Researcher: The target is acyl carrier protein from Campylobacter: MSEAQILLSDIGRDDISEQELNLLDDGIIDSVDIIALVAAMQSRYGKDLDAKFLSAENFQSIAALNNMIKNAYGV

The starting nanobody is: QVQLQESGGGSVQAGGSLKLSCAASGRTSSILSIGWFRQAPGQDREFVATILWGGRTKYADSVKGRFTISRDNAKNTGYLQMNSLKPEDTAVYYCAALARDPEDPGIFTFYWGQGTQVTVSS

In silico complex, binder last:
Amino acid sequence: MSEAQILLSDIGRDDISEQELNLLDDGIIDSVDIIALVAAMQSRYGKDLDAKFLSAENFQSIAALNNMIKNAYGV
Amino acid sequence: QVQLQESGGGSVQAGGSLKLSCAASGRTSSILSIGWFRQAPGQDREFVATILWGGRTKYADSVKGRFTISRDNAKNTGYLQMNSLKPEDTAVYYCAALARDPEDPGIFTFYWGQGTQVTVSS
């Protein structure tokens, strides 16, 4: 499982497909899920997510989440 | 800009109740959701509960059935009713808000309150 899949599972969203590309725009996730994901990232990696990564683009797919995690935390 | 002010923390015996408040001010129309987090000494910050503008809620398993999150739209205030409190609930409780930037809706801003101490003694 990728880092994004682990985090999504941690917040109860293991229902999300890797093929889905517009998670926010299609309403599959919402701001409740974003808050939970940010909290899960901070807990797992031990530091706050830099505010520059808080863009809607970074939350649209598992691939985008994994790219954000790599750039923010080096993982 | 959004500012969050927590209140309602304190000390209570196990089995007791407390109600936390999180009053939002500033550009509150940009707020999408409000949430509560907690941090006990030596522990990571833990998700507790969150509420969406339309009333959808999410709770951590450790608090389901005991805690209730709610919102008063007219007062721009979120609430966390905490019942059946246990010593394990002892922590600093932080209010958080996620908002869209009104000038760049592709950007979110995450706001934290200063925290309020909740202590549950046995």

Where do they meet?

Modeller: The nanobody covers a hydrophobic helical patch around target V32, I34 and I35, bordered by acidic D30 and D33, while CDR3 reaches target L54 to A56. All structures and outcomes here are computed rather than measured. Numbering is sequential along each chain, and residues belong to the nanobody unless I assign them to the target.

Researcher: What does L32I+F108K do?

Modeller: It is predicted to bind worse. L32 in CDR1 touches target S31, while F108 in CDR3 nestles among target L24, I34 and L54 to A56. No reliable pose emerges. Lysine plausibly suits that greasy pocket poorly, though neither swap is isolated.

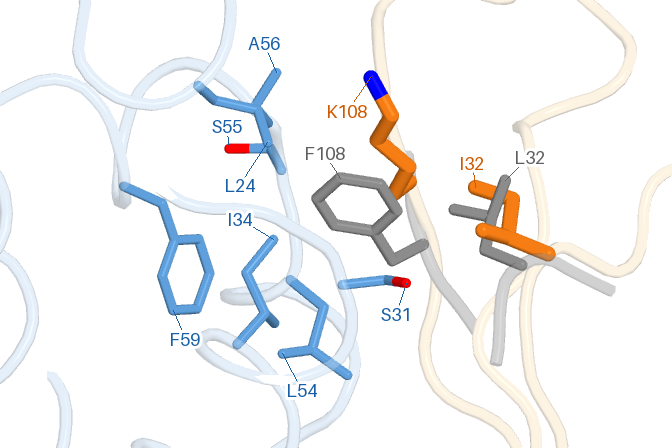
L32I+F108K near target S31, I34 and L54, with old side chains gray, new ones orange and target residues blue. Throughout, dashed lines are the polar contacts of just the one model drawn; some don't hold up in repeat predictions, and the text doesn't count them.

Researcher: And I51L+L52I, in CDR2?

Modeller: Predicted binding is essentially unchanged. Position 51 still grazes target V32, and 52 still rests against target D30 and V32, as suits an exchange of isomers. The start remains the current lead.

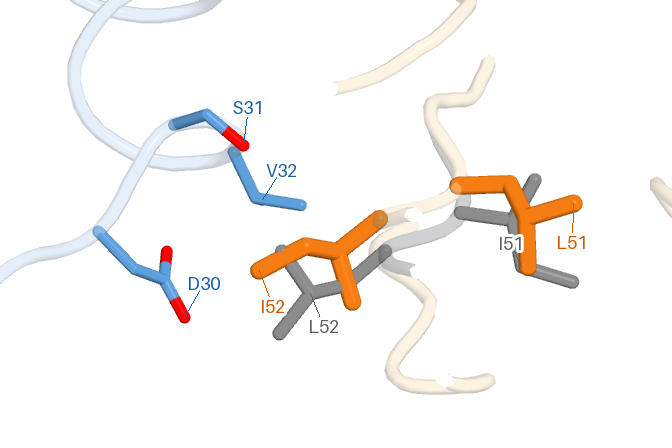
I51L+L52I beside target D30, S31 and V32.

Researcher: What about L32R+L98S?

Modeller: A predicted loss, with no dependable pose. L98 in CDR3 covers target S31, I34 and I35. Serine probably leaves that surface exposed, while arginine brings bulk and charge near target S31.

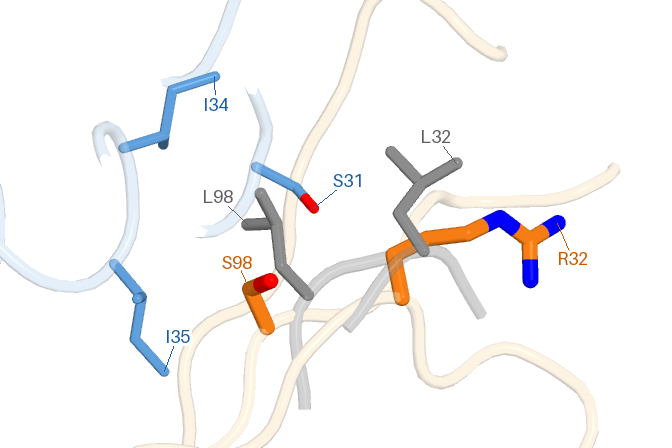
L32R+L98S with target S31, I34 and I35.

Researcher: T50D+G106Y?

Modeller: It is computed to be unfavorable. T50 in CDR2 touches target V32, and G106 in CDR3 shares a backbone hydrogen bond with target A56. The new arrangement is uncertain, but a carboxylate against valine could be costly.

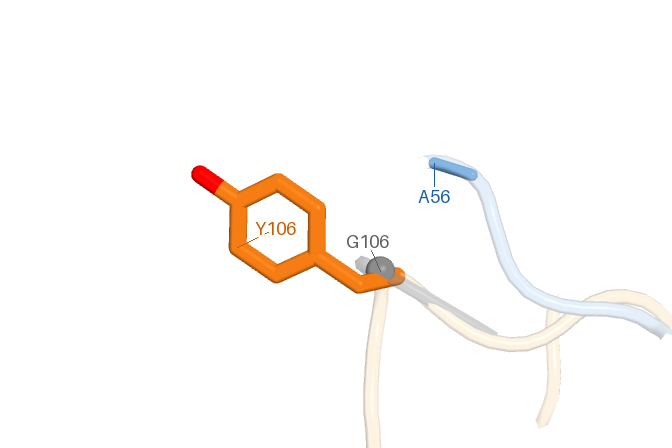
G106Y beside target A56.

Researcher: How does L32F+G106F fare?

Modeller: It is predicted to impair binding. Aromatic rings might crowd the contacts with target S31 and A56, but without a trustworthy pose that is conjecture.

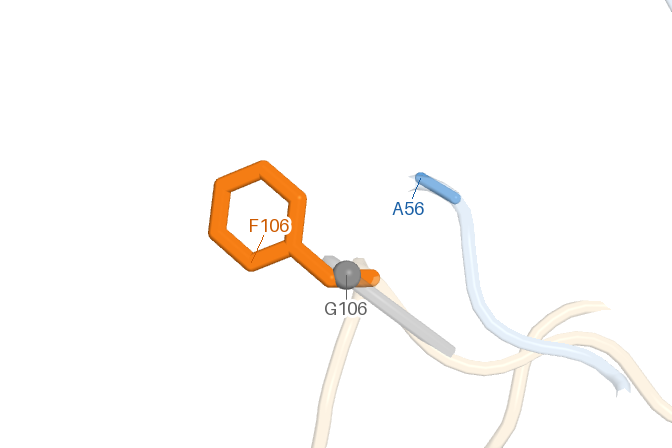
G106F beside target A56.

Researcher: And L52M+L98G?

Modeller: This variant is predicted to bind worse, and its placement is unclear. Methionine keeps position 52 hydrophobic near target V32, so the likelier cost is removing the leucine that covers target I34 and I35.

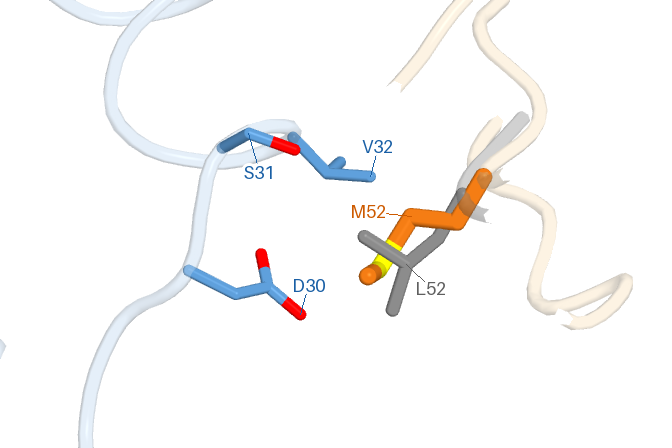
L52M near target D30, S31 and V32.

Researcher: L98D+G106S?

Modeller: A predicted loss, again without a settled pose. Aspartate would put charge against target I34 and I35, although the serine near target A56 may also contribute.

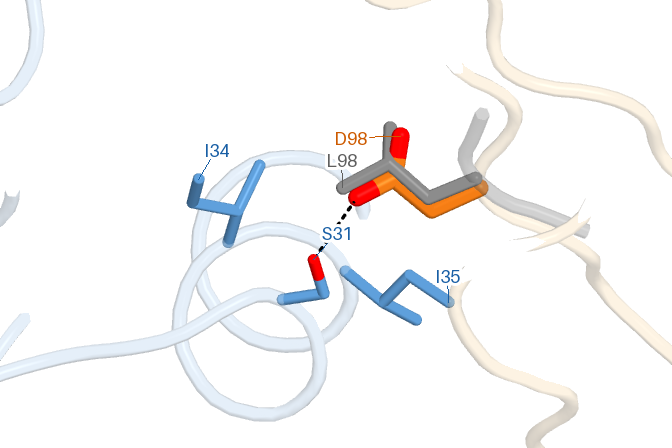
L98D with target S31, I34 and I35.

Researcher: What does K58M+G106N do?

Modeller: It is predicted to bind far better and becomes the current lead. K58 in CDR2 touches target I11 and V32 and hydrogen-bonds to the former's backbone. Methionine instead lies against target V32 and A36, plausibly a better match for that nonpolar surface. N106 keeps the backbone bond to target A56, and framework F47 gains contact with target A39. Either swap could drive the gain.

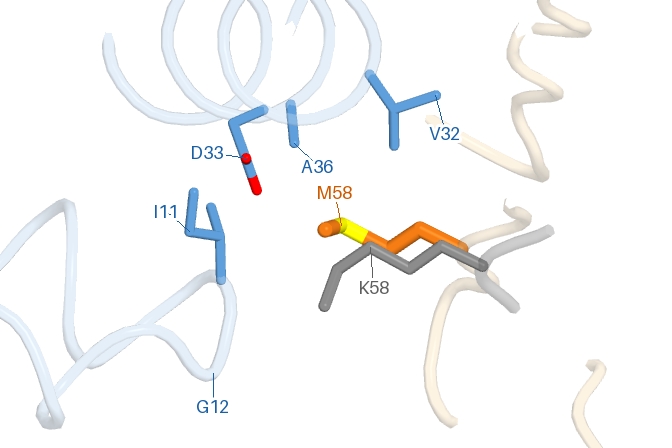
K58M among target I11, V32 and A36.

Researcher: And S33D+R56S?

Modeller: A large predicted loss, with no reliable pose. S33 in CDR1 hydrogen-bonds to target S31, and R56 in CDR2 forms salt bridges with target D30 and D33. Removing a positive charge while adding a negative one probably suits this acidic edge badly.

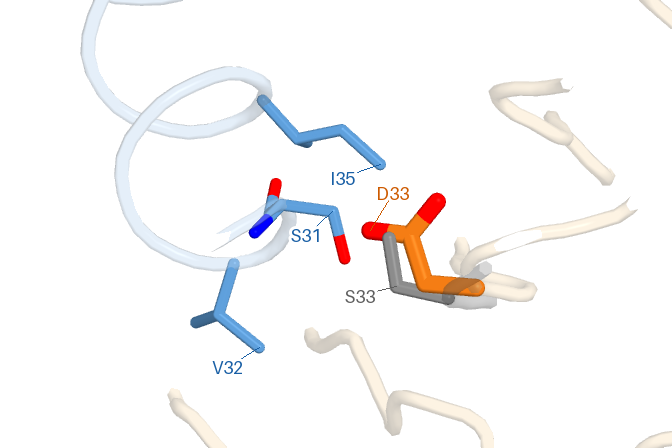
S33D near target S31, V32 and I35.

Researcher: What about S33D+M58G?

Modeller: It is predicted to impair binding. D33 keeps the hydrogen bond to target S31 and adds contact with target I35. However, G58 loses target A36 and hardly reaches target V32, which L52 also lets go. Reduced hydrophobic coverage is a plausible cause.

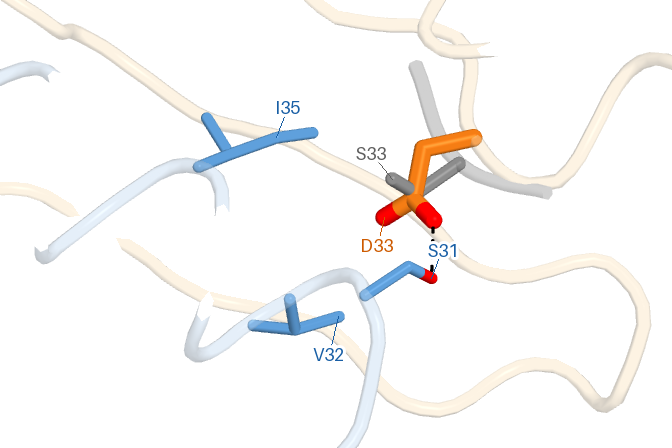
S33D with target S31, V32 and I35.

Researcher: S33G+M58K?

Modeller: It is computed to be strongly unfavorable, and the pose is uncertain. Glycine removes the hydroxyl beside target S31, and lysine replaces the methionine covering target V32 and A36. Retaining N106 is not enough to offset the pair.

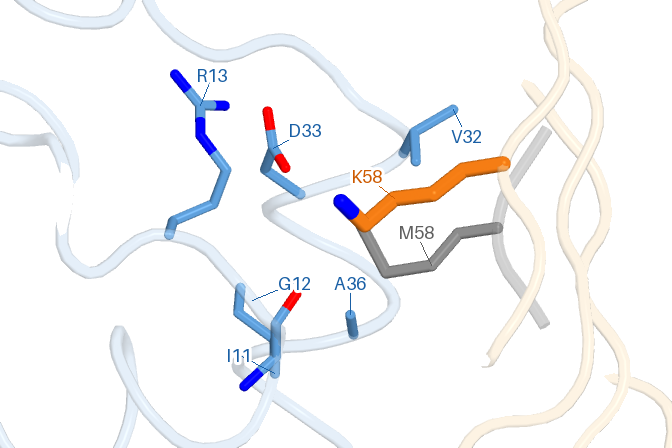
M58K near target I11, R13, V32 and A36.

Researcher: How does M58G+F108L fare?

Modeller: It is predicted to bind far worse. The methionine's packing disappears, and L108 loses target L24 and I34, though it reaches target F59. R100 gains a salt bridge to target D25 and N106 a hydrogen bond to target E57, but these apparently cannot replace the lost packing.

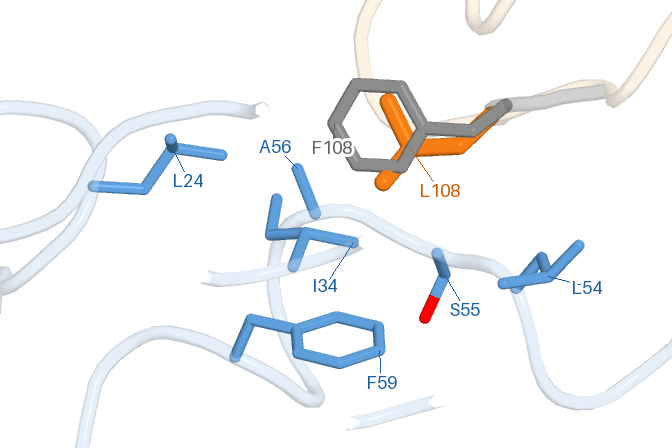
F108L among target L24, I34, L54 and F59.

Researcher: And S33L+T50P?

Modeller: A large predicted loss, without a dependable pose. Leucine lacks a hydroxyl to offer target S31, and proline may distort the strand where T50 meets target V32 and I35.

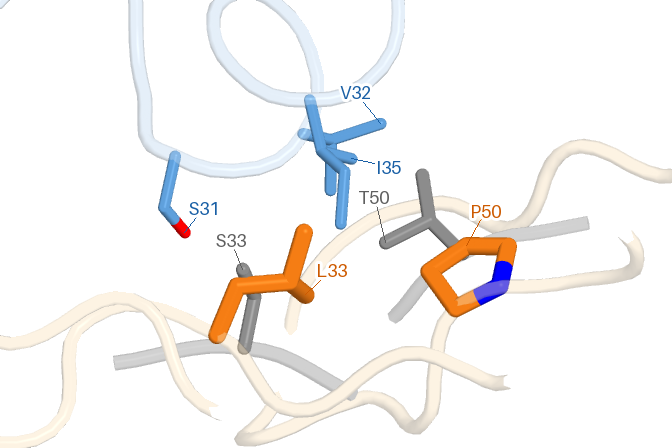
S33L+T50P beside target S31, V32 and I35.

Researcher: What about T50V+L52N?

Modeller: A large predicted gain, making this the current lead. V50 keeps threonine's contacts with target V32 and I35, now with a wholly nonpolar side chain. N52 still touches target V32 and adds a hydrogen bond to target D30. The L32 backbone also bonds to target S31. Both swaps seem to match their neighbours better, but their shares are unknown.

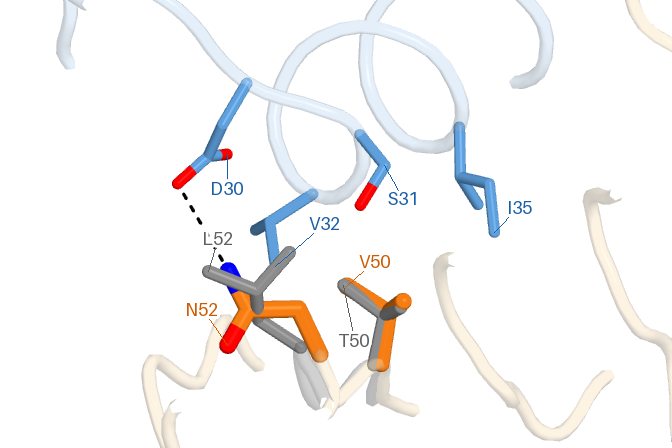
T50V+L52N with target D30, V32 and I35.

Researcher: N106P+F108L?

Modeller: It is predicted to impair binding severely. Both backbone bonds, to target A56 and L54, survive, but leucine loses the ring's contacts with target L24, S55 and A56. Both F108L variants suggest an underfilled pocket, although each carries another swap.

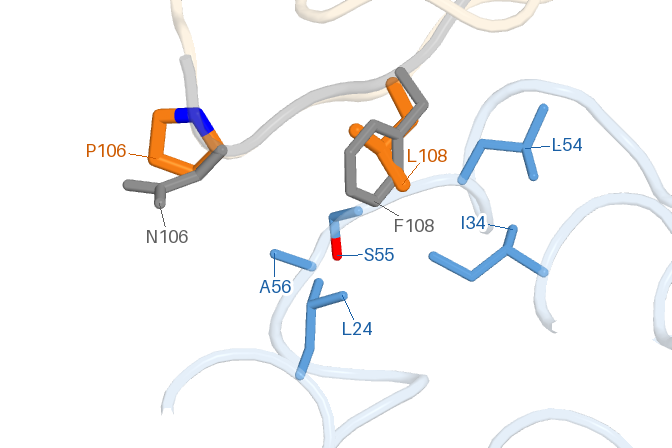
N106P+F108L near target L24, I34, L54 and A56.

Researcher: What does V50F+R56K do?

Modeller: It is predicted to bind worse. K56 retains the salt bridges to target D30 and D33. F50 touches target I35 but loses target V32, as do N52 and M58, suggesting that the ring is too bulky here.

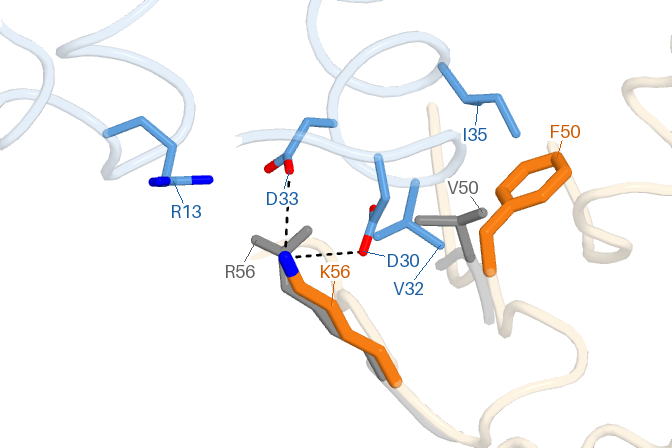
V50F+R56K among target D30, V32, D33 and I35.

Researcher: And W53R+T109V?

Modeller: It is predicted to improve binding and becomes the current lead. Neither position 53 in CDR2 nor 109 in CDR3 consistently touches the target, before or after, and the L32 backbone bond to target S31 disappears. The contacts do not explain this gain.

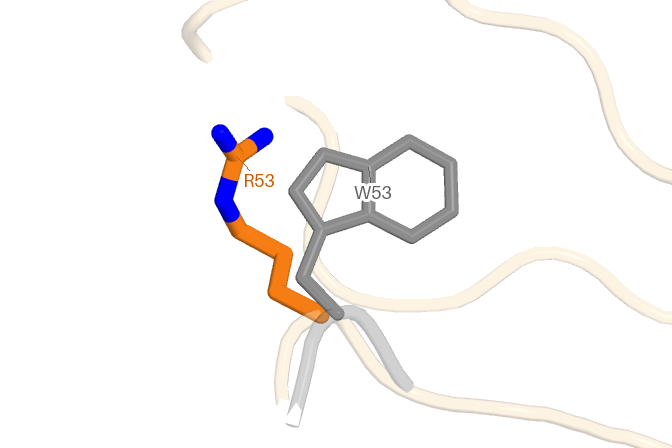
W53R, with no target residue close enough to show.

Researcher: Which design comes out best overall?

Modeller: The one carrying T50V+L52N+W53R+K58M+G106N+T109V, which has a confidently modelled interface and is predicted to bind far better than the start: QVQLQESGGGSVQAGGSLKLSCAASGRTSSILSIGWFRQAPGQDREFVAVINRGGRTMYADSVKGRFTISRDNAKNTGYLQMNSLKPEDTAVYYCAALARDPEDPNIFVFYWGQGTQVTVSS

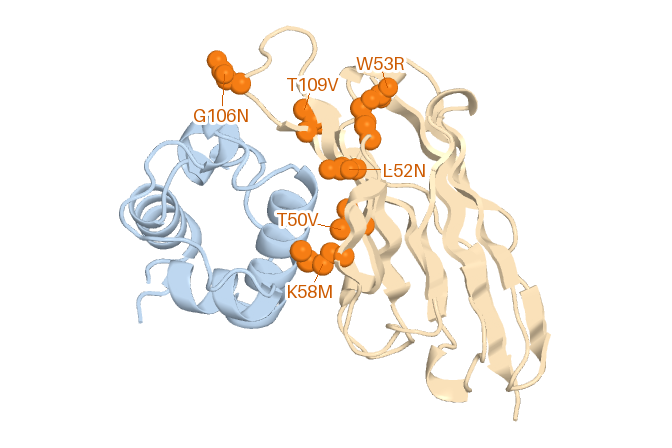
The final complex, with the target pale blue, the nanobody pale orange and changed side chains as orange spheres.

Researcher: What does this target want from a binder?

Modeller: The predictions favor nonpolar coverage of target V32, I34, I35 and A36, through compact V50, flexible M58 and L98, supported by F37, F47 and F110. They favor a large aromatic at 108, with backbone bonds from 106 and 108 to target A56 and L54. At the polar edge, they favor S33 and N52 as hydrogen-bond partners for target S31 and D30, and a positive residue at 56 facing target D30 and D33.

Because the swaps come in pairs, each preference is an inference. The predictions argue against shrinking 58, 98 or 108, putting charge on the hydrophobic patch, placing a bulky ring or proline at 50, and giving up the salt bridges at 56.